# Editing a nanobody against Hsp15

The target is the ribosome-associated heat shock protein Hsp15 from Sphingomonas: MAEATMRLDRFLWFARLAKTRTVAQELAATGRLRCDGRLVEKAAAAIRVGNVLTFAAHGRVRTVRVDALPPRRGPAPEARACYTDLTVGTEAPQVANVSQQDPID

The starting binder is a 114-residue nanobody: QVQLVETGGGLVQPGGSLRLSCTASGFTFSDAIMTWYRQAPGKQRELVAVIKPRTGKLNYTDSVRGRFTISRDNTKNMVYLQMNSLKPEDTAVYYCNVITSDSWGQGTQVTVSS

The predicted pose of the binder on its target:
Amino acid sequence: MAEATMRLDRFLWFARLAKTRTVAQELAATGRLRCDGRLVEKAAAAIRVGNVLTFAAHGRVRTVRVDALPPRRGPAPEARACYTDLTVGTEAPQVANVSQQDPID
Amino acid sequence: QVQLVETGGGLVQPGGSLRLSCTASGFTFSDAIMTWYRQAPGKQRELVAVIKPRTGKLNYTDSVRGRFTISRDNTKNMVYLQMNSLKPEDTAVYYCNVITSDSWGQGTQVTVSS
Repeated sequence: MAEATMRLDRFLWFARLAKTRTVAQELAATGRLRCDGRLVEKAAAAIRVGNVLTFAAHGRVRTVRVDALPPRRGPAPEARACYTDLTVGTEAPQVANVSQQDPID
Repeated sequence: QVQLVETGGGLVQPGGSLRLSCTASGFTFSDAIMTWYRQAPGKQRELVAVIKPRTGKLNYTDSVRGRFTISRDNTKNMVYLQMNSLKPEDTAVYYCNVITSDSWGQGTQVTVSS
């Protein structure tokens, strides 16, 4: 069965990984972003939950895993929830429920 | 269709505790990012807590960090919010949701008052 997908440029903009639509389109179209290690050169490239994106932002390389496909460009906390930042190793100031038994990262 | 039912709200004194529960259906719960939001009178709805599937990674708004704990039970399709050290500013209607849904339940009222 086909998995849900979203345009890469729209994801970057909705998830607030790019400040403007233009920046999102440029990241997706100009060979500066990898998805699961493969270079992406189309702004309309399809991405899905589980894809790992690597790109340059603010002079630094960022790596994020897609956790959800946002339905809109919402407030910053909502947008942040749609991905996991793999570049910085610190998260989880709170104790997780022990019923969560399948670590992903 | 997404259905969300929040329970566990009530009246509590400052410093008290409550545990909210959310029963969810209409989507694949074990793959979903689950959230709690709250809306105080006259204010916009704000995100309170997030729990991601599988890893259980958590995030909280700053005003509740250290006091609230989100958790989930994938076998019961339930999400919980344990609220400790409650303050009057925590007074609000609390809603759970899945991050990809614009559908909302009725919410559950939490009132923190002397």

The site on the target combines a helix (Pro77, Glu78, Arg80, Ala81, Cys82), a strand (Tyr83, Thr84) and loop residues (Val49, Asp67 through Arg72, Pro75). All structures and binding outcomes here are computed by a model, and none is measured.

Numbering runs sequentially along each chain, without an antibody scheme. Every edit is to the binder, and each mutant is built from and compared with the incumbent, the best design so far.

## Asparagine 59 to aspartate, isoleucine 99 to methionine

The starting design has no reliable pose, so neither Asn59 in CDR2 nor Ile99 in CDR3 has known partners. What do a negative charge and a more flexible hydrophobic chain do?

Result: The mutant ranks higher and becomes the incumbent. Asp59 rests on target Pro77 and forms a salt bridge with Arg80, while Met99 packs against target Glu78 and Cys82. Charge pairing and a better fit could both contribute.

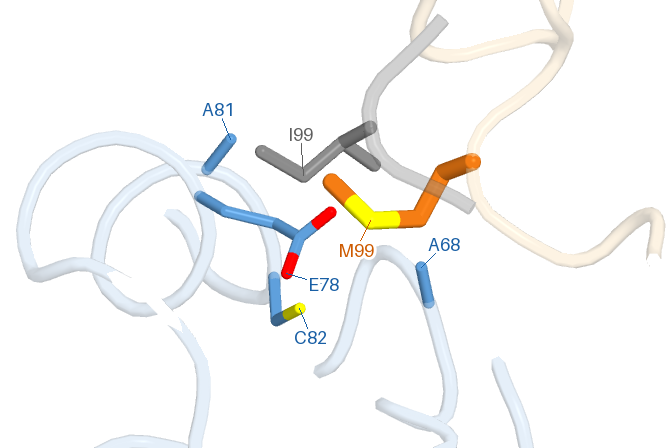
Isoleucine 99 (gray) to methionine (orange), with target Ala68, Glu78, Ala81 and Cys82 in blue. Each close-up shows one of several predicted models, with close polar atoms joined by dashes; some don't hold up in repeat predictions, and the text doesn't count them.

## Valine 50 to glycine, arginine 54 to lysine

In CDR2, Val50 sits against target Pro77 and Arg54 grazes target Asp67. What happens when one side chain is removed and the other shortened?

Result: It ranks far lower, with no dependable pose. Lysine keeps the positive charge, so lost packing at position 50 is the likelier cause.

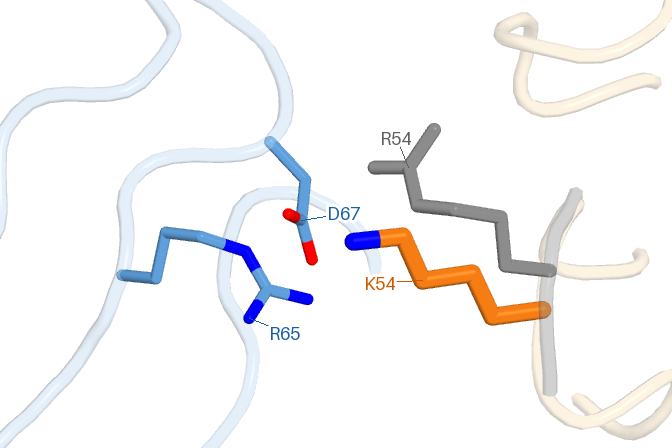
Arginine 54 to lysine, overlaid on the incumbent's pose, near target Arg65 and Asp67.

## Arginine 54 to serine, aspartate 59 to methionine

Arg54 lightly touches target Asp67, and Asp59 meets target Pro77 and Arg80. How does the binder fare with both positions uncharged?

Result: This mutant ranks far lower and cannot be placed with confidence. Methionine cannot form the salt bridge, though its greater bulk or the serine could also be responsible.

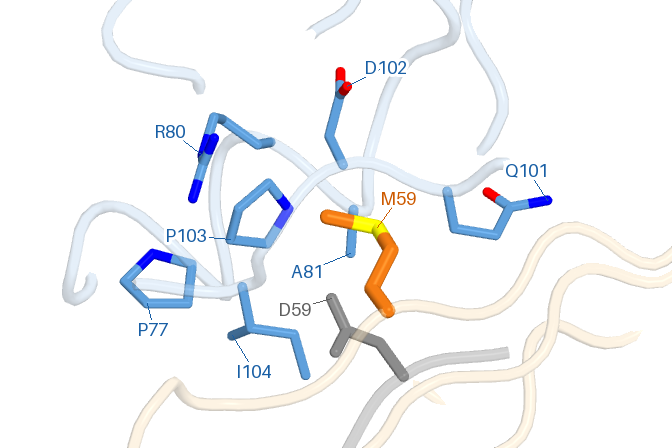
Aspartate 59 to methionine, with target residues including Pro77, Arg80 and Ala81.

## Aspartate 59 to asparagine, methionine 99 to leucine

Asp59 pairs with target Arg80, and Met99 lies against target Glu78 and Cys82. What follows from restoring asparagine and introducing a branched leucine?

Result: The ranking is about level, and the incumbent stays. In a shifted pose, Asn59 has no stable partner and Leu99 meets target Ala81 and Cys82. Binder Ile33, Leu47 and Val50 lose packing contacts. Only Leu99 separates this mutant from the start, which suggests that a change at 99 can help without the salt bridge.

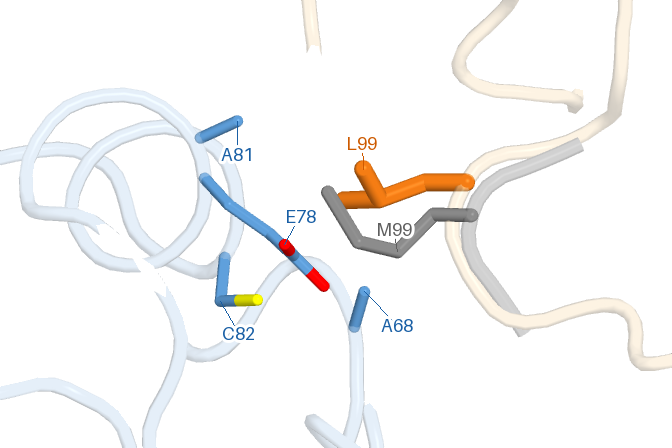
Methionine 99 to leucine, beside target Ala68, Glu78, Ala81 and Cys82.

## Valine 50 to threonine, threonine 100 to serine

Val50 leans on target Pro77, while Thr100 in CDR3 has no lasting contact. Do two such small edits matter?

Result: Together they rank far lower, leaving the pose uncertain. Threonine has nearly valine's shape but swaps a methyl for a hydroxyl, which probably suits the nonpolar proline ring poorly.

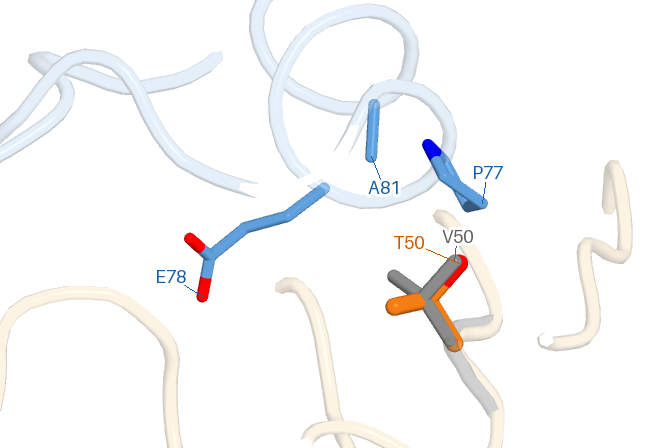
Valine 50 to threonine, overlaid on the incumbent's pose, with target Pro77, Glu78 and Ala81.

## Leucine 58 to proline, aspartate 102 to asparagine

Neither Leu58 in CDR2 nor Asp102 in CDR3 touches the target consistently. What comes of constraining the backbone at one and removing the charge at the other?

Result: The mutant ranks far higher, and both edits are carried forward. Neither new residue makes a steady contact, so their contacts do not explain the gain. The pose does shift, and binder Val50 now also reaches target Glu78 and Ala81. An indirect effect of loop shape or charge is plausible.

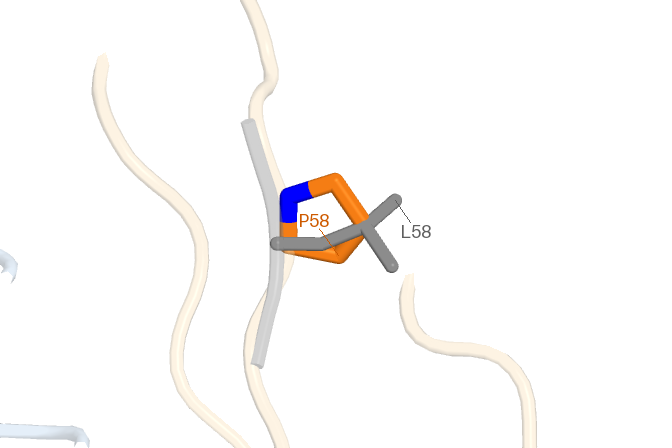
Leucine 58 to proline, with no target residue near enough to draw.

## Isoleucine 33 to leucine, valine 50 to asparagine

Ile33 in CDR1 covers target Ala68 and Ala81, and Val50 covers target Pro77, Glu78 and Ala81. How do an isomer and a polar amide perform here?

Result: They rank far lower. Leu33 keeps both alanine contacts, but Asn50 only brushes target Ala81. The pose moves, and binder Tyr37, Leu47 and Lys52 lose contacts with target Arg72, Pro75 and Ala81, respectively. The loss of valine's packing looks the more likely cause.

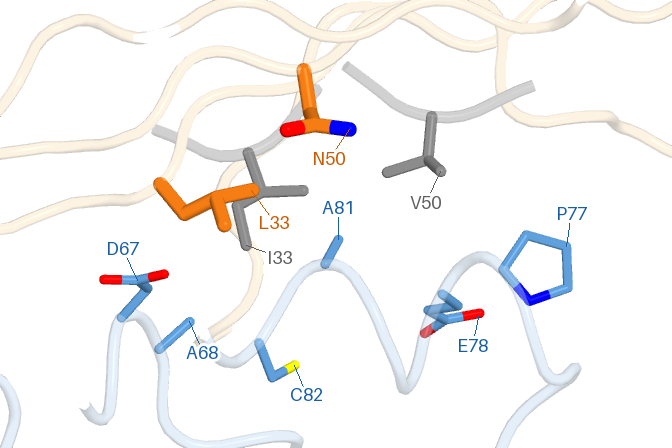
Isoleucine 33 to leucine and valine 50 to asparagine, near target Ala68, Pro77, Glu78 and Ala81.

## Valine 50 to serine, methionine 99 to valine

Val50 rests on the target helix, and Met99 spans target Pro71, Glu78 and Cys82. What do smaller side chains do at both positions?

Result: The design ranks far lower and has no trustworthy pose. Serine offers little nonpolar surface and valine lacks methionine's reach, so either may leave a gap.

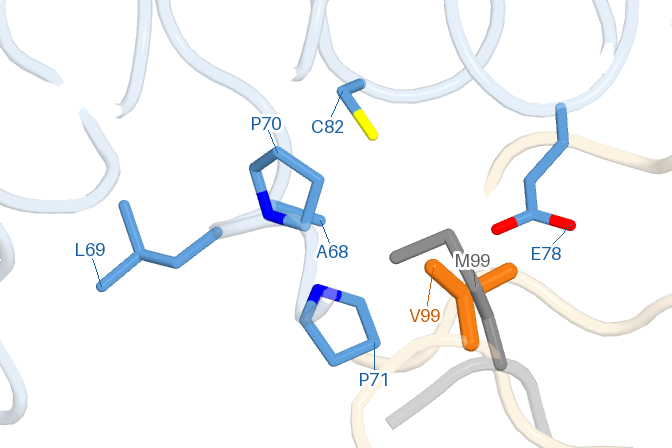
Methionine 99 to valine, with target residues including Pro70, Pro71, Glu78 and Cys82.

## Isoleucine 33 to proline, lysine 52 to tyrosine

Ile33 touches target Ala68 and Ala81. Lys52 in CDR2 forms a salt bridge with target Asp67, lies along Ala81, and hydrogen bonds to Thr84 and the Tyr83 backbone. What if both become rings?

Result: The mutant ranks far lower, and no clear pose emerges. Tyrosine cannot supply lysine's charge, and proline may distort CDR1.

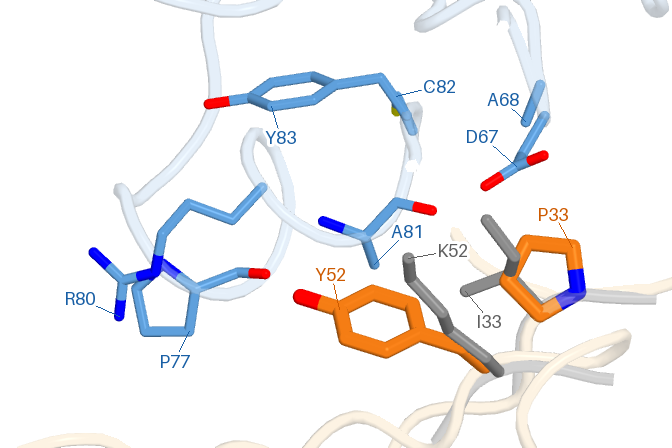
Isoleucine 33 to proline and lysine 52 to tyrosine, overlaid on the incumbent's pose, near target Asp67, Ala68, Ala81 and Tyr83.

## Isoleucine 33 to phenylalanine, threonine 100 to lysine

Ile33 sits over the two target alanines, and Thr100 now skims target Leu69 and Pro71. How does the site respond to larger residues?

Result: This pair ranks far lower. Phe33 keeps the alanines and adds target Asp67, while Lys100 finds no steady partner. The contacts leave the drop unexplained, though aromatic bulk or an unpaired charge might be costly.

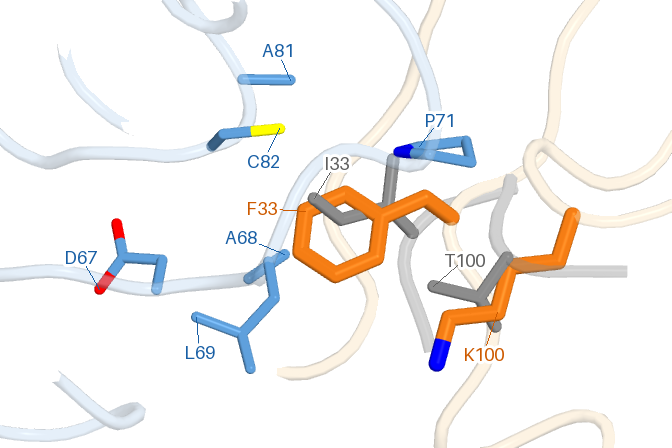
Isoleucine 33 to phenylalanine and threonine 100 to lysine, near target Asp67, Ala68, Leu69, Pro71 and Ala81.

## Threonine 35 to lysine, valine 50 to glycine

Thr35 in CDR1 just reaches target Glu78, against which Val50 also packs. What is the effect of adding a positive charge while clearing space nearby?

Result: It ranks far lower, without a reliable pose. Lysine could in principle pair with glutamate, but it may be too long here, and glycine again removes valine's packing surface.

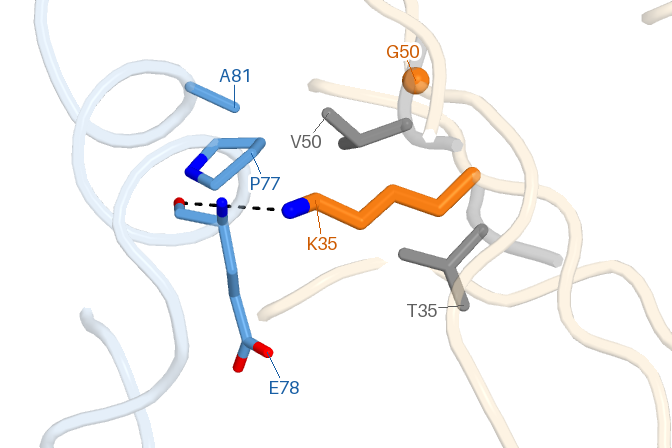
Threonine 35 to lysine and valine 50 to glycine, beside target Pro77, Glu78 and Ala81.

## Valine 50 to isoleucine, threonine 100 to proline

Val50 contacts target Pro77, Glu78 and Ala81, and Thr100 grazes target Leu69 and Pro71. What do one extra carbon and a stiffer CDR3 bring?

Result: The mutant ranks far lower. Ile50 keeps all three partners and Pro100 packs against target Leu69. Binder Ile33 and Asn102 gain contacts, but Leu47 loses target Glu78 and Lys52 loses its bond to target Thr84. Crowding at 50 or backbone strain at 100 may outweigh the added packing.

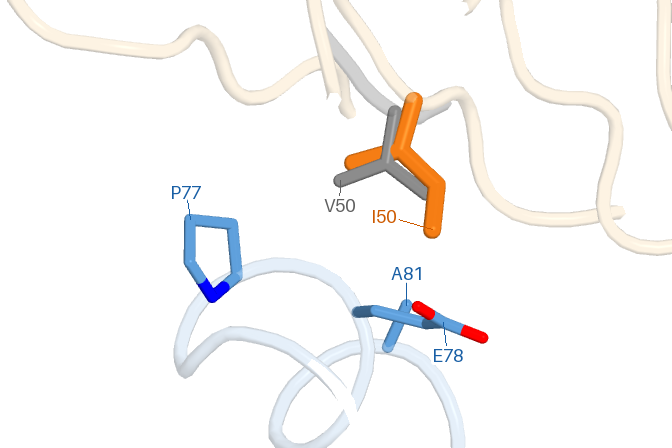
Valine 50 to isoleucine, with target Pro77, Glu78 and Ala81.

## Isoleucine 33 to arginine, lysine 52 to histidine

Ile33 faces the target alanines, and Lys52 links target Asp67 with the strand. What happens if the positive charge effectively moves from 52 to 33?

Result: The design ranks far lower and its placement is uncertain. Arginine probably fits the small nonpolar patch badly, while histidine is shorter than lysine and mostly neutral.

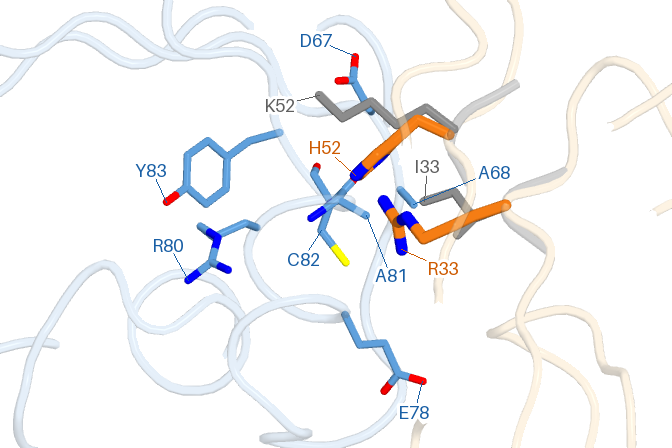
Isoleucine 33 to arginine and lysine 52 to histidine, overlaid on the incumbent's pose, near target Asp67, Ala68, Ala81 and Tyr83.

## Isoleucine 33 to asparagine, valine 50 to asparagine

Between them, Ile33 and Val50 cover target Ala68, Pro77, Glu78 and Ala81. How do hydrogen-bonding amides compare?

Result: They rank far lower. In a changed pose, Asn33 bonds to the backbone of target Ala81 and Asn50 packs against that same residue. Binder Lys52 and Met99 gain contacts, but Tyr37 loses its bonds to target Arg72 and Glu78, and Leu47 leaves target Pro75. The new interactions apparently cannot make up for the old.

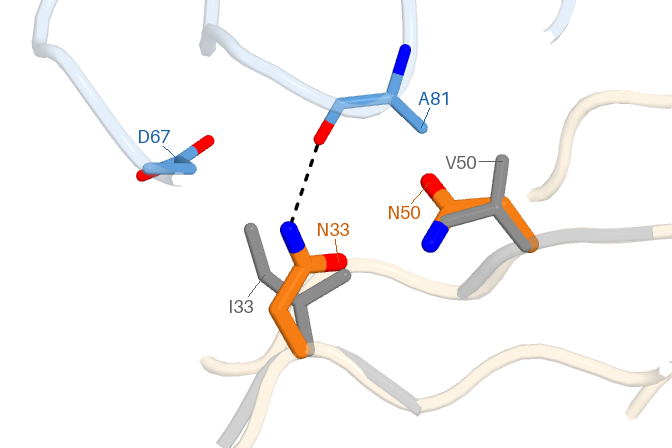
Isoleucine 33 and valine 50 to asparagine, with the old binder overlaid on the new pose, near target Asp67 and Ala81.

## Isoleucine 33 to leucine, threonine 100 to serine

Ile33 rests on target Ala68 and Ala81, and Thr100 brushes target Leu69 and Pro71. Each edit has appeared alongside a change at 50, so how do they fare with valine in place?

Result: The mutant ranks higher and takes over as incumbent. Leu33 adds target Cys82 to the two alanines, Ser100 makes no steady contact, and binder Met99 gains target Pro70. Leucine's branching may fit this patch better. The result also points to position 50 as the problem in those earlier pairings.

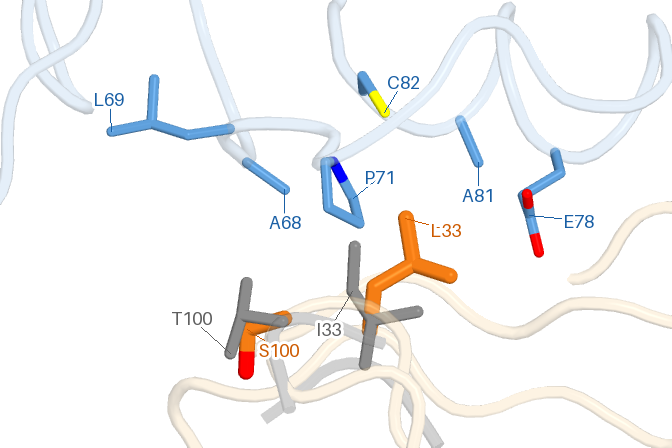
Isoleucine 33 to leucine and threonine 100 to serine, near target Ala68, Leu69, Pro71, Ala81 and Cys82.

## Lysine 52 to glutamine, asparagine 102 to aspartate

Lys52 engages target Asp67, Ala81, Tyr83 and Thr84, and Asn102 now hydrogen bonds to target Arg72. What follows from removing a positive charge and adding a negative one?

Result: This mutant ranks lower. Gln52 packs against target Ala81 and bonds to the backbones of Ala81 and Tyr83, but the salt bridge and the Thr84 bond are gone. Binder Asp102 does not hold target Arg72, despite their opposite charges. Either loss could account for the decline.

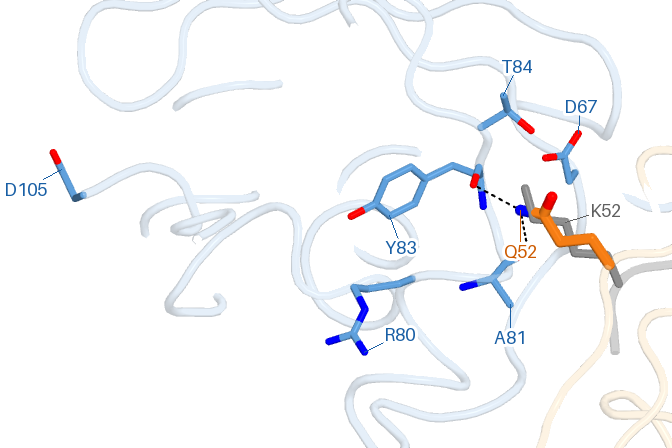
Lysine 52 to glutamine, with target residues including Asp67, Ala81, Tyr83 and Thr84.

## Leucine 33 to valine, aspartate 59 to asparagine

Leu33 covers target Ala68, Ala81 and Cys82, while Asp59 meets target Pro77 and Arg80. How do a shorter chain and a neutral amide serve?

Result: They rank far lower. Val33 scarcely reaches the alanines. Asn59 keeps target Pro77 but trades the salt bridge for a hydrogen bond to target Asp102. Binder Arg54 gains a salt bridge with target Asp67, and Met99 loses target Pro70. Since Asn59 is tolerated in an earlier mutant, valine's short reach is the stronger suspect.

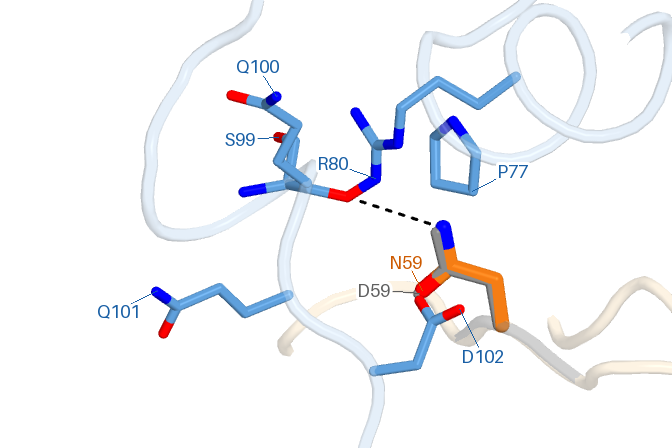
Aspartate 59 to asparagine, with the old binder overlaid on the new pose, near target Pro77, Arg80 and Asp102.

## Threonine 55 to serine, serine 100 to threonine

Neither Thr55 in CDR2 nor Ser100 has a regular partner on the target. Does moving a methyl group from one to the other matter?

Result: The ranking is essentially unchanged, and the incumbent remains. Ser55 makes no stable contact, and Thr100 lightly touches target Leu69 and Pro71. This hints that Leu33 contributes more than Ser100 to their joint gain.

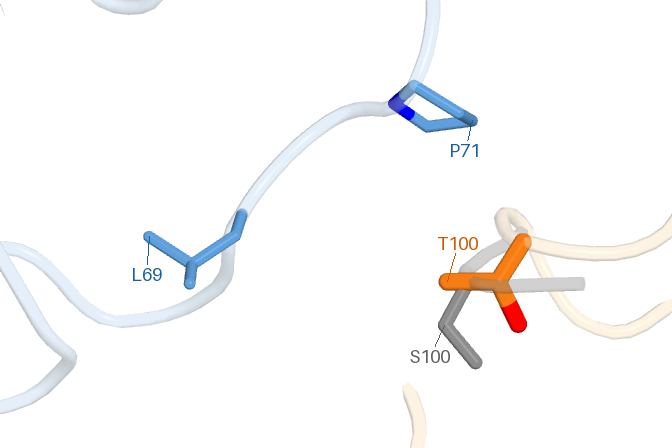
Serine 100 to threonine, beside target Leu69 and Pro71.

## What this target wants from a binder

The best design overall ranks far higher than the start and has a confidently predicted interface: QVQLVETGGGLVQPGGSLRLSCTASGFTFSDALMTWYRQAPGKQRELVAVIKPRTGKPDYTDSVRGRFTISRDNTKNMVYLQMNSLKPEDTAVYYCNVMSSNSWGQGTQVTVSS

It carries isoleucine 33 to leucine, leucine 58 to proline, asparagine 59 to aspartate, isoleucine 99 to methionine, threonine 100 to serine and aspartate 102 to asparagine.

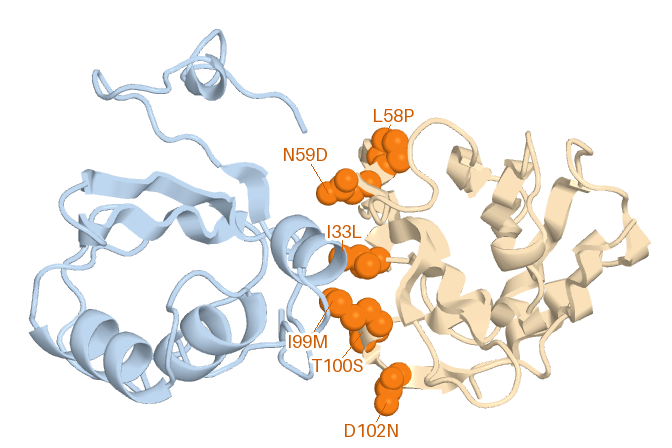
The final complex, with the target pale blue, the binder pale orange and side chains that differ from the start as orange spheres.

The predictions favor a nonpolar center of closely fitted side chains. Binder Leu33 covers target Ala68, Ala81 and Cys82, Val50 covers target Pro77, Glu78 and Ala81, and Met99 reaches target Pro70, Pro71, Glu78 and Cys82. The binder's framework takes part too, with Leu47 packing against target Pro75, Pro77 and Glu78, and Tyr37 hydrogen bonding to target Arg72 and Glu78.

Around that center, they favor matched polar partners: a long, positive Lys52 for target Asp67 and the strand, a negative Asp59 for target Arg80, and a neutral Asn102 for target Arg72. Binder Pro58 accompanies a large predicted gain without a contact of its own, and positions 55 and 100 appear to accept serine or threonine.

What to avoid is less certain, because the edits come in pairs. Every mutant that replaces Val50 ranks far lower, and every one that replaces Lys52 also falls. The predictions likewise disfavor designs with valine at 99, lysine or proline at 100, or a shorter, aromatic, polar or charged residue at 33.